Engineer: How does a helical binder cover exposed, greasy side chains while also satisfying the charges and backbone groups around them? That is the problem at this strand-and-loop site on the Peptidase A2 domain-containing protein of Oesophagostomum dentatum.

The target: MTATALAFSMESMDYEPVTVFFDTGAQKSFINSERNASLQLPTARNTSFTVRGFGGRIEKFTSSEVSLTLKNLTSGKEIKGVAIQTKSPLTSAMSTAKLSFADKKFIRKQKIRVAQPTFEDRLITPDIVVGQDLIDSFLLRDQPCITLPSRLALTPTAFGFAISGRSLI

The starting minibinder, 76 residues long: QNFDEDMSDEERTKFALSIKKEFDDAKKSGDSLKIFNTVQTFVDFMKYLKKKKKKNKVAEKVYKELKEYLKKKKNQ

Here is the predicted structure of the unmutated complex.
């Protein structure tokens, strides 16, 4: 499940699009270190992390805690002061969910605001991974999910409806 | 949206000067988070002025000062 949001960049003195991946299996959230550098986000502290990777491999890395503001593409509503750790590499490339013709027709007819600029699936490498430490800041659990004709779900988020293969409720 | 209300030109000038003060104070203390938040808030204000087709000479001067500071910091 992915969403596009706007992040404020000191480099451009403007908002730039970022891709957010919601990973309910992750305990910690991270921003890609190269994306952090390009946005010039303010750093609070430097840390070292030890994490257990897939297959039990121990990974050590240095990280910075940074602060960022994320903004909804269409409504302009924002979440300020998001504290997040840097990481490099963050994730491998992944495909976004593929919408059927019926799904696209349904979304247009119902005038649903999806958390991405297009309806087309694409290969992406997320800028931000949201884990359990931040997930409740971004999911709107008090709003119902929408089931698409293909049985894909639209999950309400601070950034609009995100396309997923499951309901989170 | 922080700037949905109509502001008088006096209110716009007062806001721009308040942001300048916050920016100068943040530079003095070295508070990078406050610098970031202050710049972001002022950019949002300038976008509001553009949307409302309003001009304010004090706001334009403050914006130029912010740009010059960030350019100078980048070159260090």
């Amino acid at each position: 499940m992915t969403a596009t949001a706007l992040a404020f960049s000191m480099e451009s003195m403007d908002y730039e699009p970022v891709t957010v991946f919601f990973d309910t299996g992750a305990q910690k959230s991270f921003i890609n270190s190269e994306r952090n550098a390009s946005l010039q986000l303010p750093t609070a502290r430097n840390t070292s992390f030890t994490v257990r990777g897939f297959g039990g491999r121990i990974e050590k890395f240095t990280s910075s805690e940074v602060s960022l503001t994320l903004k909804n593409l269409t409504s302009g509503k924002e979440i300020k002061g998001v504290a997040i750790q840097t990481k490099s590499p963050l994730t491998s490339a992944m495909s976004t969910a593929k919408l059927s013709f019926a799904d696209k027709k349904f979304i247009r007819k119902q005038k649903i605001r999806v958390a991405q600029p297009t309806f087309e699936d694409r290969l992406i490498t997320p800028d931000i991974v949201v884990g359990q430490d931040l997930i409740d800041s971004f999911l709107l659990r008090d709003q119902p999910c929408i089931t698409l004709p293909s049985r894909l779900a639209l999950t309400p988020t601070a950034f609009g409806f995100a396309i997923s293969g499951r309901s989170l409720i | 949206q922080n700037f949905d209300e109509d502001m008088s030109d006096e209110e716009r000038t007062k806001f721009a000067l308040s942001i300048k003060k916050e920016f100068d104070d943040a530079k003095k203390s070295g508070d990078s988070l406050k610098i970031f938040n202050t710049v972001q808030t002022f950019v949002d204000f300038m976008k509001y002025l553009k949307k409302k087709k309003k001009k304010n000479k004090v706001a334009e001067k403050v914006y130029k000062e912010l740009k010059e500071y960030l350019k100078k910091k980048k070159n260090q």

Analyst: All structures and binding effects here are computed predictions, not experimental findings. Each round is compared with the template, meaning the best design so far.

Engineer: The first round is Ser32Asp with Phe36Glu, on binder helix 2. Ser32 grazes target Pro42 and Thr43, while Phe36 nestles among target Phe8, Met10, Leu41 and Pro42. In what direction, if any, would the pair move binding?

Analyst: Sharply downward, by prediction. Asp32 meets target Pro42, but Glu36 keeps only Met10 and Pro42, and binder Gln40 and Asp44 lose their hydrogen bonds to target Tyr15. Putting a carboxylate among nonpolar side chains is the likely cost, though the substitutions are not separated.

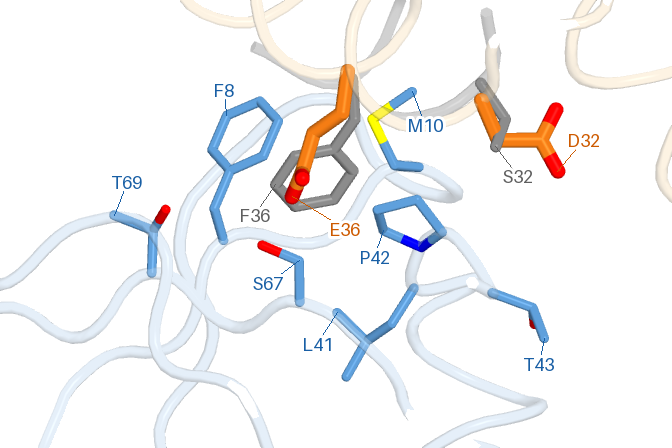
Phe36Glu and Ser32Asp, with old side chains gray, new ones orange, and target residues including Phe8, Met10 and Pro42 blue. These views use one predicted model apiece and draw its polar contacts as dashes; the description keeps to bonds found in a majority of the models.

Engineer: On helix 3, Lys67 rests against target Met13 and Lys74 forms a salt bridge with target Glu11. Should Lys67Asn with Lys74Arg go into affinity maturation?

Analyst: Optional; predicted binding seems unaffected, so the template stays. Asn67 still touches Met13. Arg74 keeps the salt bridge, hydrogen-bonds to the Glu11 backbone and lies against target Glu11 and Gln40. These additions may be too exposed to water to count.

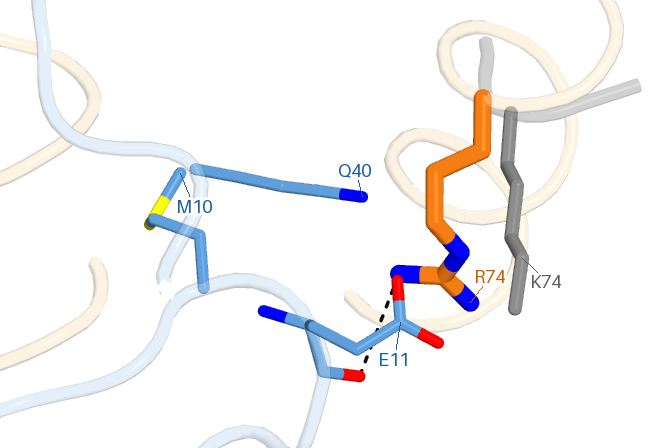
Lys74Arg beside target Met10, Glu11 and Gln40.

Engineer: Leu33 touches target Pro42. Asp44 leans on and hydrogen-bonds to target Tyr15, near the like charge of target Glu78. Categorise Leu33His with Asp44Asn: affinity-enhancing, affinity-reducing or affinity-neutral.

Analyst: Affinity-neutral in the model, and not retained. His33 reaches target Pro42 and Ala44, and Asn44 preserves both Tyr15 interactions. Removing the charge brings no evident benefit, which suggests the repulsion is mild.

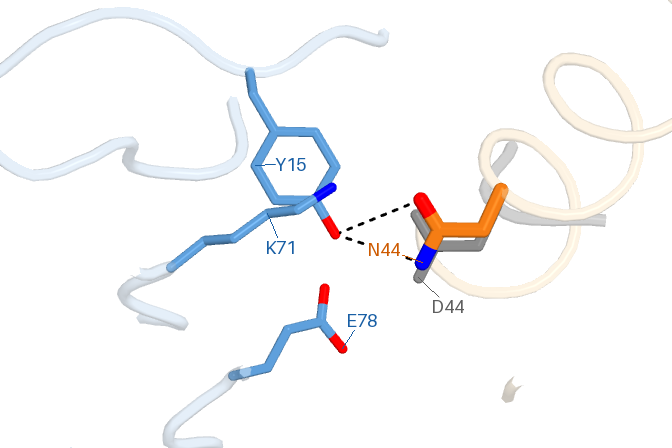
Asp44Asn with target Tyr15, Lys71 and Glu78.

Engineer: Ser32 only skims target Pro42 and Thr43, as Ile35 does target Met10. Is binding worse or better with Ser32Tyr and Ile35Tyr?

Analyst: Neither; it is predicted to be unchanged, and the template stands. Both rings contact Met10, and Tyr32 also meets Pro42 and hydrogen-bonds to the backbone of target Gln40. Extra bulk at this rim apparently fits without paying much.

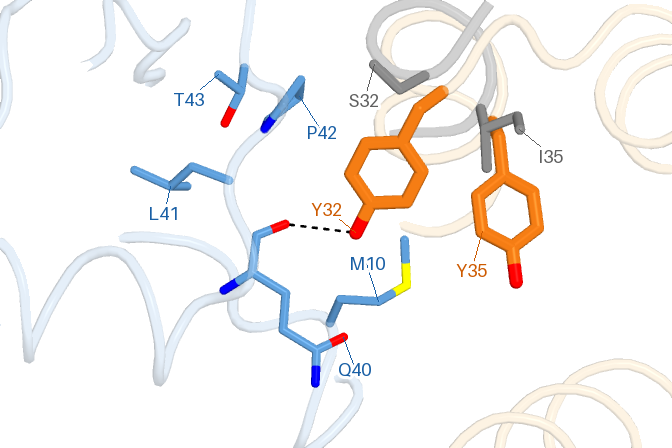
Ser32Tyr and Ile35Tyr near target Met10, Gln40 and Pro42.

Engineer: Binder Gln40 contacts target Phe8 and Thr69 and hydrogen-bonds to Tyr15 and Thr69. Binder Val43 covers target Phe8 and Met13. Frankly, is Gln40Tyr with Val43Ile bad news for binding?

Analyst: Yes, predicted binding suffers. Ile43 keeps valine's partners. Tyr40 touches target Phe8 and Lys80 and hydrogen-bonds to Glu78, giving up glutamine's bonds, while binder Asp44 loses its bond to Tyr15. The large ring probably disrupts this polar network, though Ile43 may share the blame.

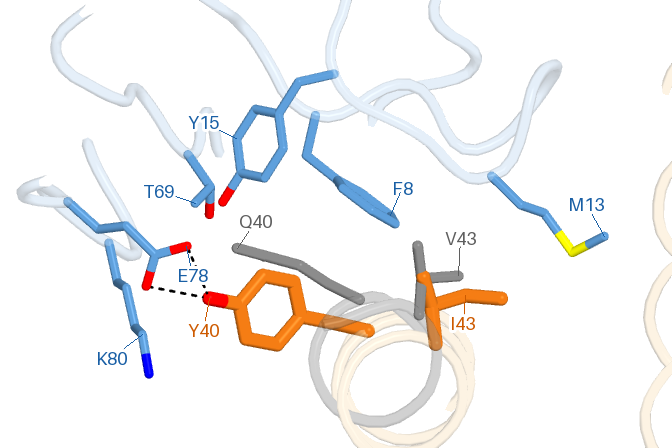
Gln40Tyr and Val43Ile among target Phe8, Met13, Tyr15, Thr69 and Glu78.

Engineer: Lys67 touches target Met13, and Leu70 spans target Met10 and Met13. Should I prioritize Lys67Arg with Leu70Phe when choosing which binders to make?

Analyst: No particular reason; computed binding is about the same, so neither is kept. Arg67 contacts target Ser12 and Met13 and hydrogen-bonds to the Glu11 backbone. Phe70 retains both methionines, whose flexibility plausibly accommodates the ring.

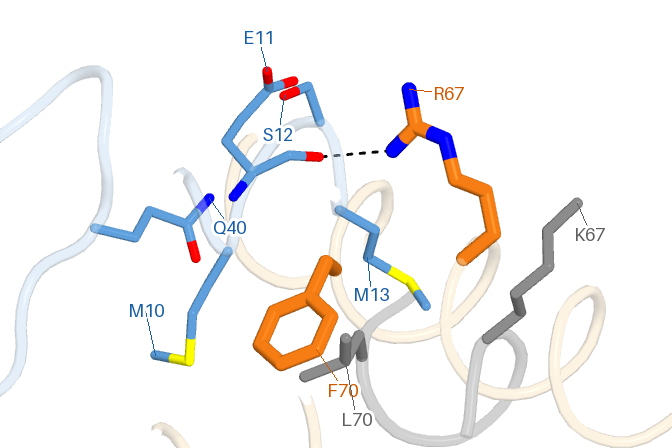
Leu70Phe and Lys67Arg facing target Met10, Glu11, Ser12 and Met13.

Engineer: From those same methionine contacts, which way, if any, would Lys67Pro with Leu70Phe move binding?

Analyst: Downward, the model says. Pro67 still touches target Met13, but Phe70 now reaches only Met10. This variant differs from the previous one only at position 67, which implicates proline. Lacking a backbone NH, it probably distorts helix 3.

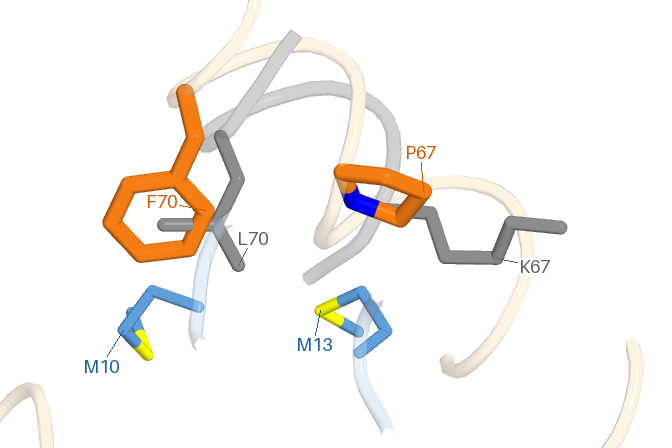
Leu70Phe and Lys67Pro beside target Met10 and Met13.

Engineer: Phe36 sits among target Phe8, Met10, Leu41 and Pro42, and binder Val39 shares Phe8 and Met10. Do Phe36Ile and Val39Lys belong in affinity maturation?

Analyst: No; they are predicted to undermine binding severely. The binder cannot be placed reliably, so its new contacts are unknown. Losing the ring while pushing a charge into the hydrophobic patch is a plausible cause.

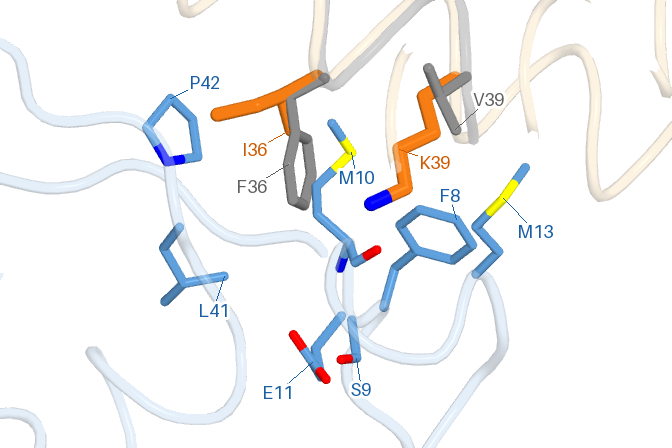
Phe36Ile and Val39Lys, laid onto the earlier design's pose, near target Phe8, Met10, Leu41 and Pro42.

Engineer: Val39 lies on target Phe8 and Met10, and binder Gln40 bonds to target Tyr15 and Thr69. Does Val39Ile with Gln40His count as affinity-enhancing, reducing or neutral?

Analyst: Neutral, as modelled, leaving the template in place. Ile39 adds target Met13. His40 touches target Phe8 and hydrogen-bonds to Tyr15 and Glu78 but drops Thr69, and binder Asp44 loses Tyr15. Gains and losses may cancel.

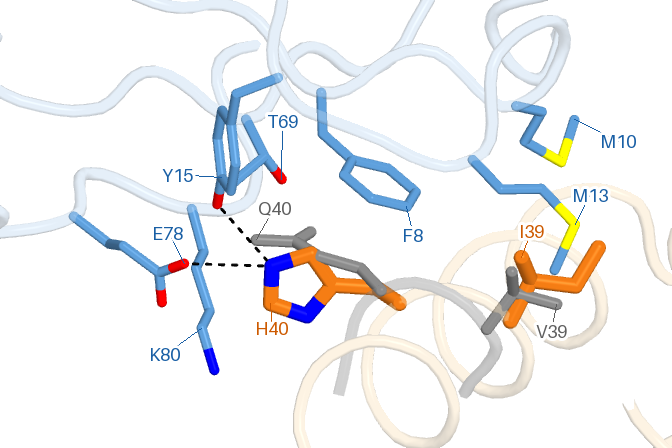
Gln40His and Val39Ile with target Phe8, Met13, Tyr15 and Glu78.

Engineer: Take Phe36Tyr with Leu70Met. Phe36 contacts target Phe8, Met10, Leu41 and Pro42, and Leu70 contacts target Met10 and Met13. Is binding worse or better?

Analyst: Better, by prediction, and this becomes the template. Tyr36 keeps the ring's partners, adds target Leu68, and hydrogen-bonds to the backbones of target Phe8 and Thr69. Met70 holds both methionines, and binder Val39 gains Met13. A hydroxyl can satisfy backbone groups beside a greasy pocket, which may explain the gain, but neither substitution is tested alone.

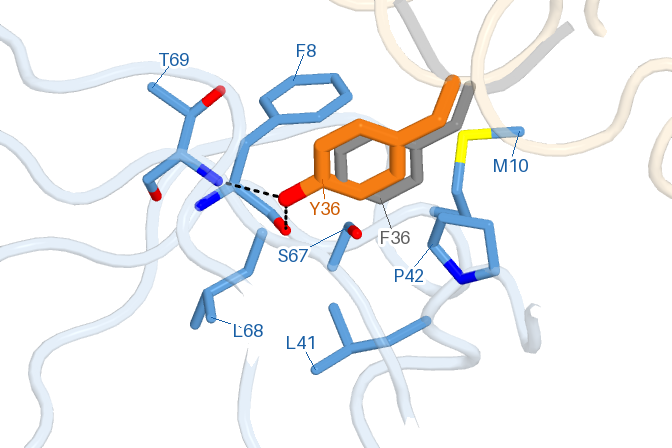
Phe36Tyr surrounded by target Phe8, Met10, Leu41, Pro42, Leu68 and Thr69.

Engineer: In this template, Leu33 just brushes target Pro42 and Ser67, while Met70 lies across target Met10 and Met13. Plainly, is Leu33Ile with Met70Val bad news?

Analyst: No, good news: predicted binding rises, and both join the template. Ile33 settles against target Pro42, Ala44 and Ser67. Val70 contacts target Met10, Glu11 and Met13, and binder Lys74 now rests against Glu11 too. The beta-branched shapes may fit more snugly, though the credit cannot be divided.

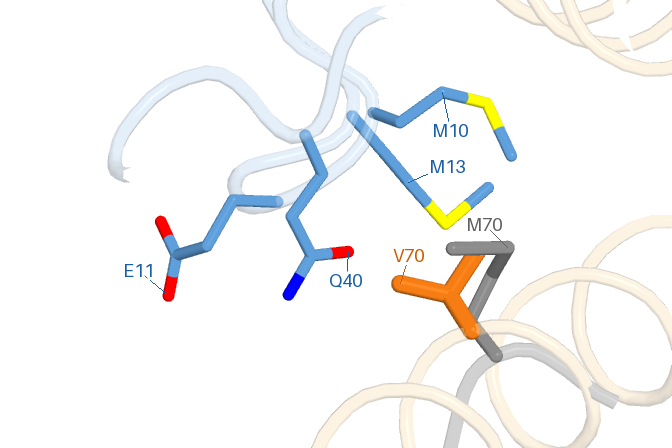
Met70Val next to target Met10, Glu11 and Met13.

Engineer: Binder Tyr48 has no lasting contact with the target, and Lys67 touches target Met13. Should Tyr48Lys with Lys67Arg get priority?

Analyst: No particular reason; expected binding is unchanged, as is the template. Lys48 also finds no steady partner, and Arg67 keeps Met13, so the exchange probably offers the target little that is new.

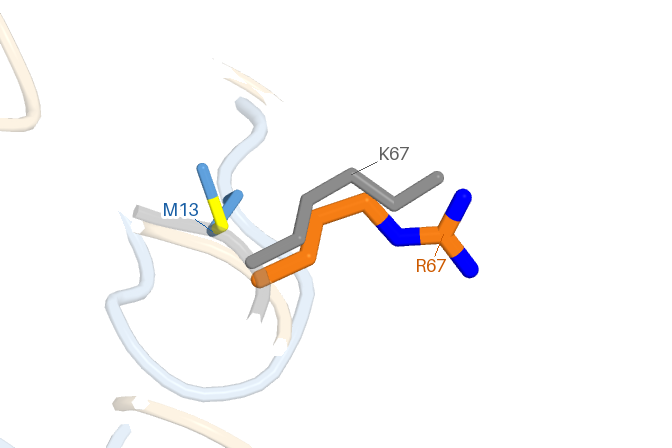
Lys67Arg alongside target Met13.

Engineer: Binder Leu66 hardly reaches target Met13, and binder Glu68 makes no consistent contact. Where would Leu66Ala with Glu68Asp move binding?

Analyst: Nowhere; it stays put in the prediction, and neither is adopted. Ala66 remains marginal and Asp68 unengaged, consistent with both lying outside the working interface.

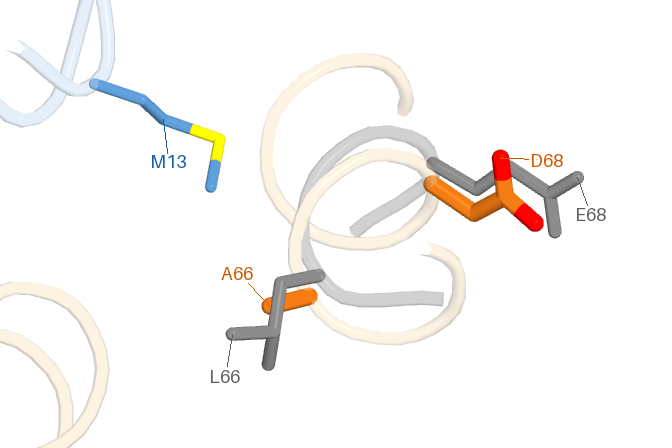
Leu66Ala and Glu68Asp shown with target Met13.

Engineer: Ser32 now rests on target Pro42, and Lys47 forms a salt bridge with target Asp14. Should Ser32Glu with Lys47Met go into affinity maturation?

Analyst: Optional; modelled binding seems unaffected, and the template holds. Glu32 keeps Pro42 and hydrogen-bonds to the backbone of target Thr43. Met47 trades the salt bridge for contact with target Tyr15. Either the bridge is worth little or the new contacts compensate.

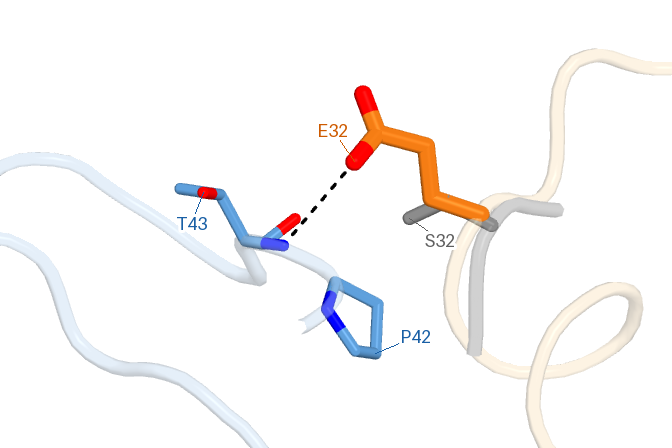
Ser32Glu by target Pro42 and Thr43.

Engineer: Asp44 bonds to target Tyr15 close to target Glu78, while binder Lys50 has no regular partner. How would you categorise Asp44Asn with Lys50Arg?

Analyst: Affinity-neutral by prediction, so not carried forward. Asn44 keeps Tyr15 and adds a hydrogen bond to Glu78, while Arg50 stays unengaged. Replacing repulsion with a bond looks helpful, and the contacts do not explain the absence of a gain.

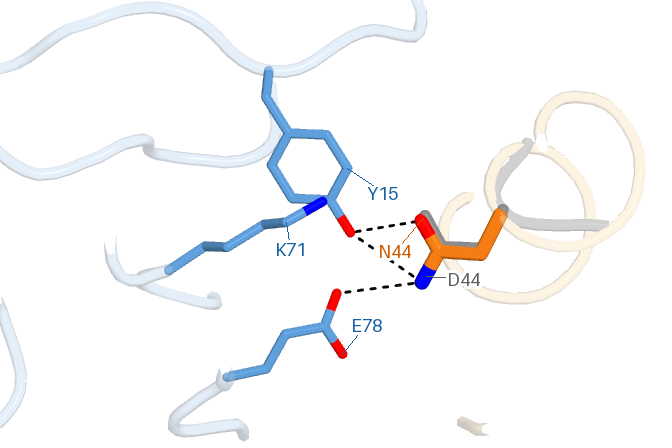
Asp44Asn near target Tyr15, Lys71 and Glu78.

Engineer: Tyr36 fills its pocket and bonds to the backbones of target Phe8 and Thr69. Binder Gln40 now bonds to target Tyr15, Thr69 and Glu78. Is binding worse or better with Tyr36Ile and Gln40Asn?

Analyst: Worse, as computed. Ile36 touches target Phe8, Pro42, Ser67 and Leu68 but loses Met10, Leu41 and the backbone bonds. Asn40 hydrogen-bonds only to Tyr15, and binder Ile33 loses its packing against Pro42 and Ser67. Isoleucine probably cannot span the pocket as a ring does.

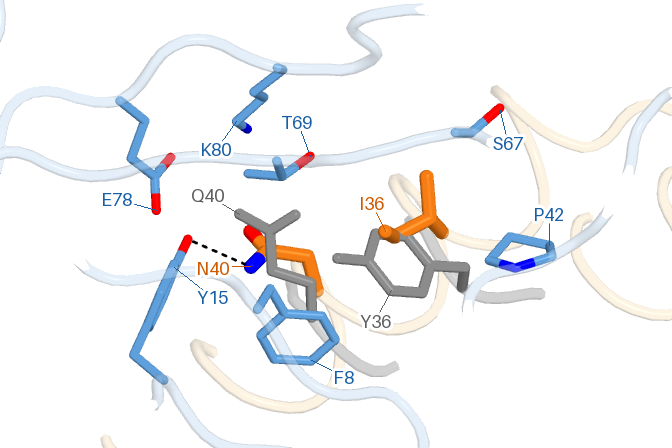
Tyr36Ile and Gln40Asn among target Phe8, Tyr15, Pro42 and Thr69.

Engineer: Starting from that same pocket and those same bonds, is Tyr36Phe with Gln40Asn honestly bad news?

Analyst: No, the prediction is neutral news, and the template stays. Phe36 lacks the backbone bonds but covers target Phe8, Met10, Leu41 and Pro42. Asn40 bonds to target Tyr15 and Thr69, and binder Thr41 gains a bond to target Lys80. Only position 36 differs from the previous round, so phenylalanine outperforms isoleucine here. The ring seems to matter more than the hydroxyl, which cautions against crediting the earlier gain to tyrosine alone.

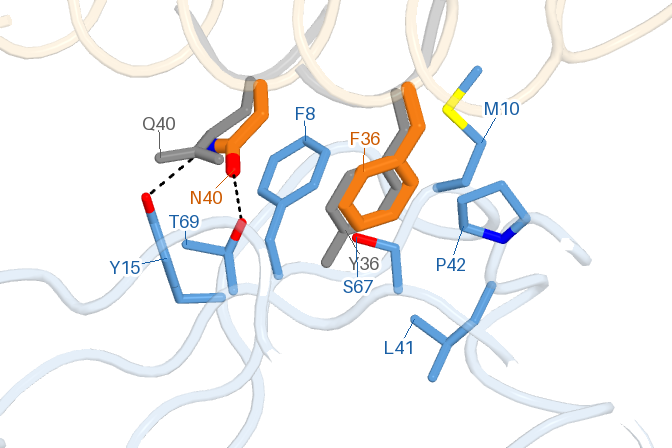
Tyr36Phe and Gln40Asn with target Phe8, Met10, Tyr15, Leu41 and Thr69.

Engineer: Which design comes out best overall?

Analyst: The one carrying Leu33Ile, Phe36Tyr and Leu70Val, the last reached by way of methionine. It is predicted to bind far better than the start, with a confidently modelled interface.

Its sequence: QNFDEDMSDEERTKFALSIKKEFDDAKKSGDSIKIYNTVQTFVDFMKYLKKKKKKNKVAEKVYKELKEYVKKKKNQ

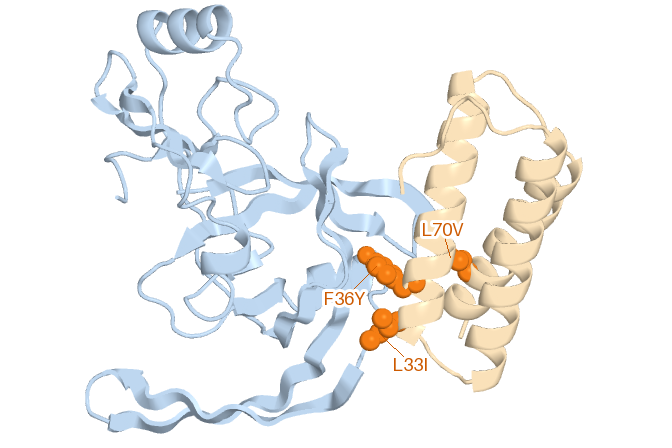
The whole final complex, target pale blue and binder pale orange, with Leu33Ile, Phe36Tyr and Leu70Val as orange spheres.

Engineer: So what does this target want from a binder?

Analyst: The predictions favor nonpolar cover over target Phe8, Met10, Met13 and Pro42, anchored by an aromatic ring at binder position 36. Tyrosine there also reaches the target backbone, although phenylalanine can serve. Around it, the favored design places branched aliphatic side chains: Ile33, Val39, Val43 and Val70, with position 70 accepting several hydrophobic shapes. Binder Tyr63 and Lys67 complete the cover of Met13.

At the polar border, they favor a modestly sized hydrogen-bonding residue at binder position 40, such as glutamine, that keeps hold of target Tyr15. Aspartate or asparagine suits position 44, and lysine or arginine at 74 pairs with target Glu11. Extra contacts around the rim bring little predicted benefit.

The predictions argue against charges at binder positions 36 and 39, isoleucine in place of the anchoring ring, and proline within helix 3. Tyrosine at 40 is also suspect, though that warning, like the one on charges, rests on paired substitutions.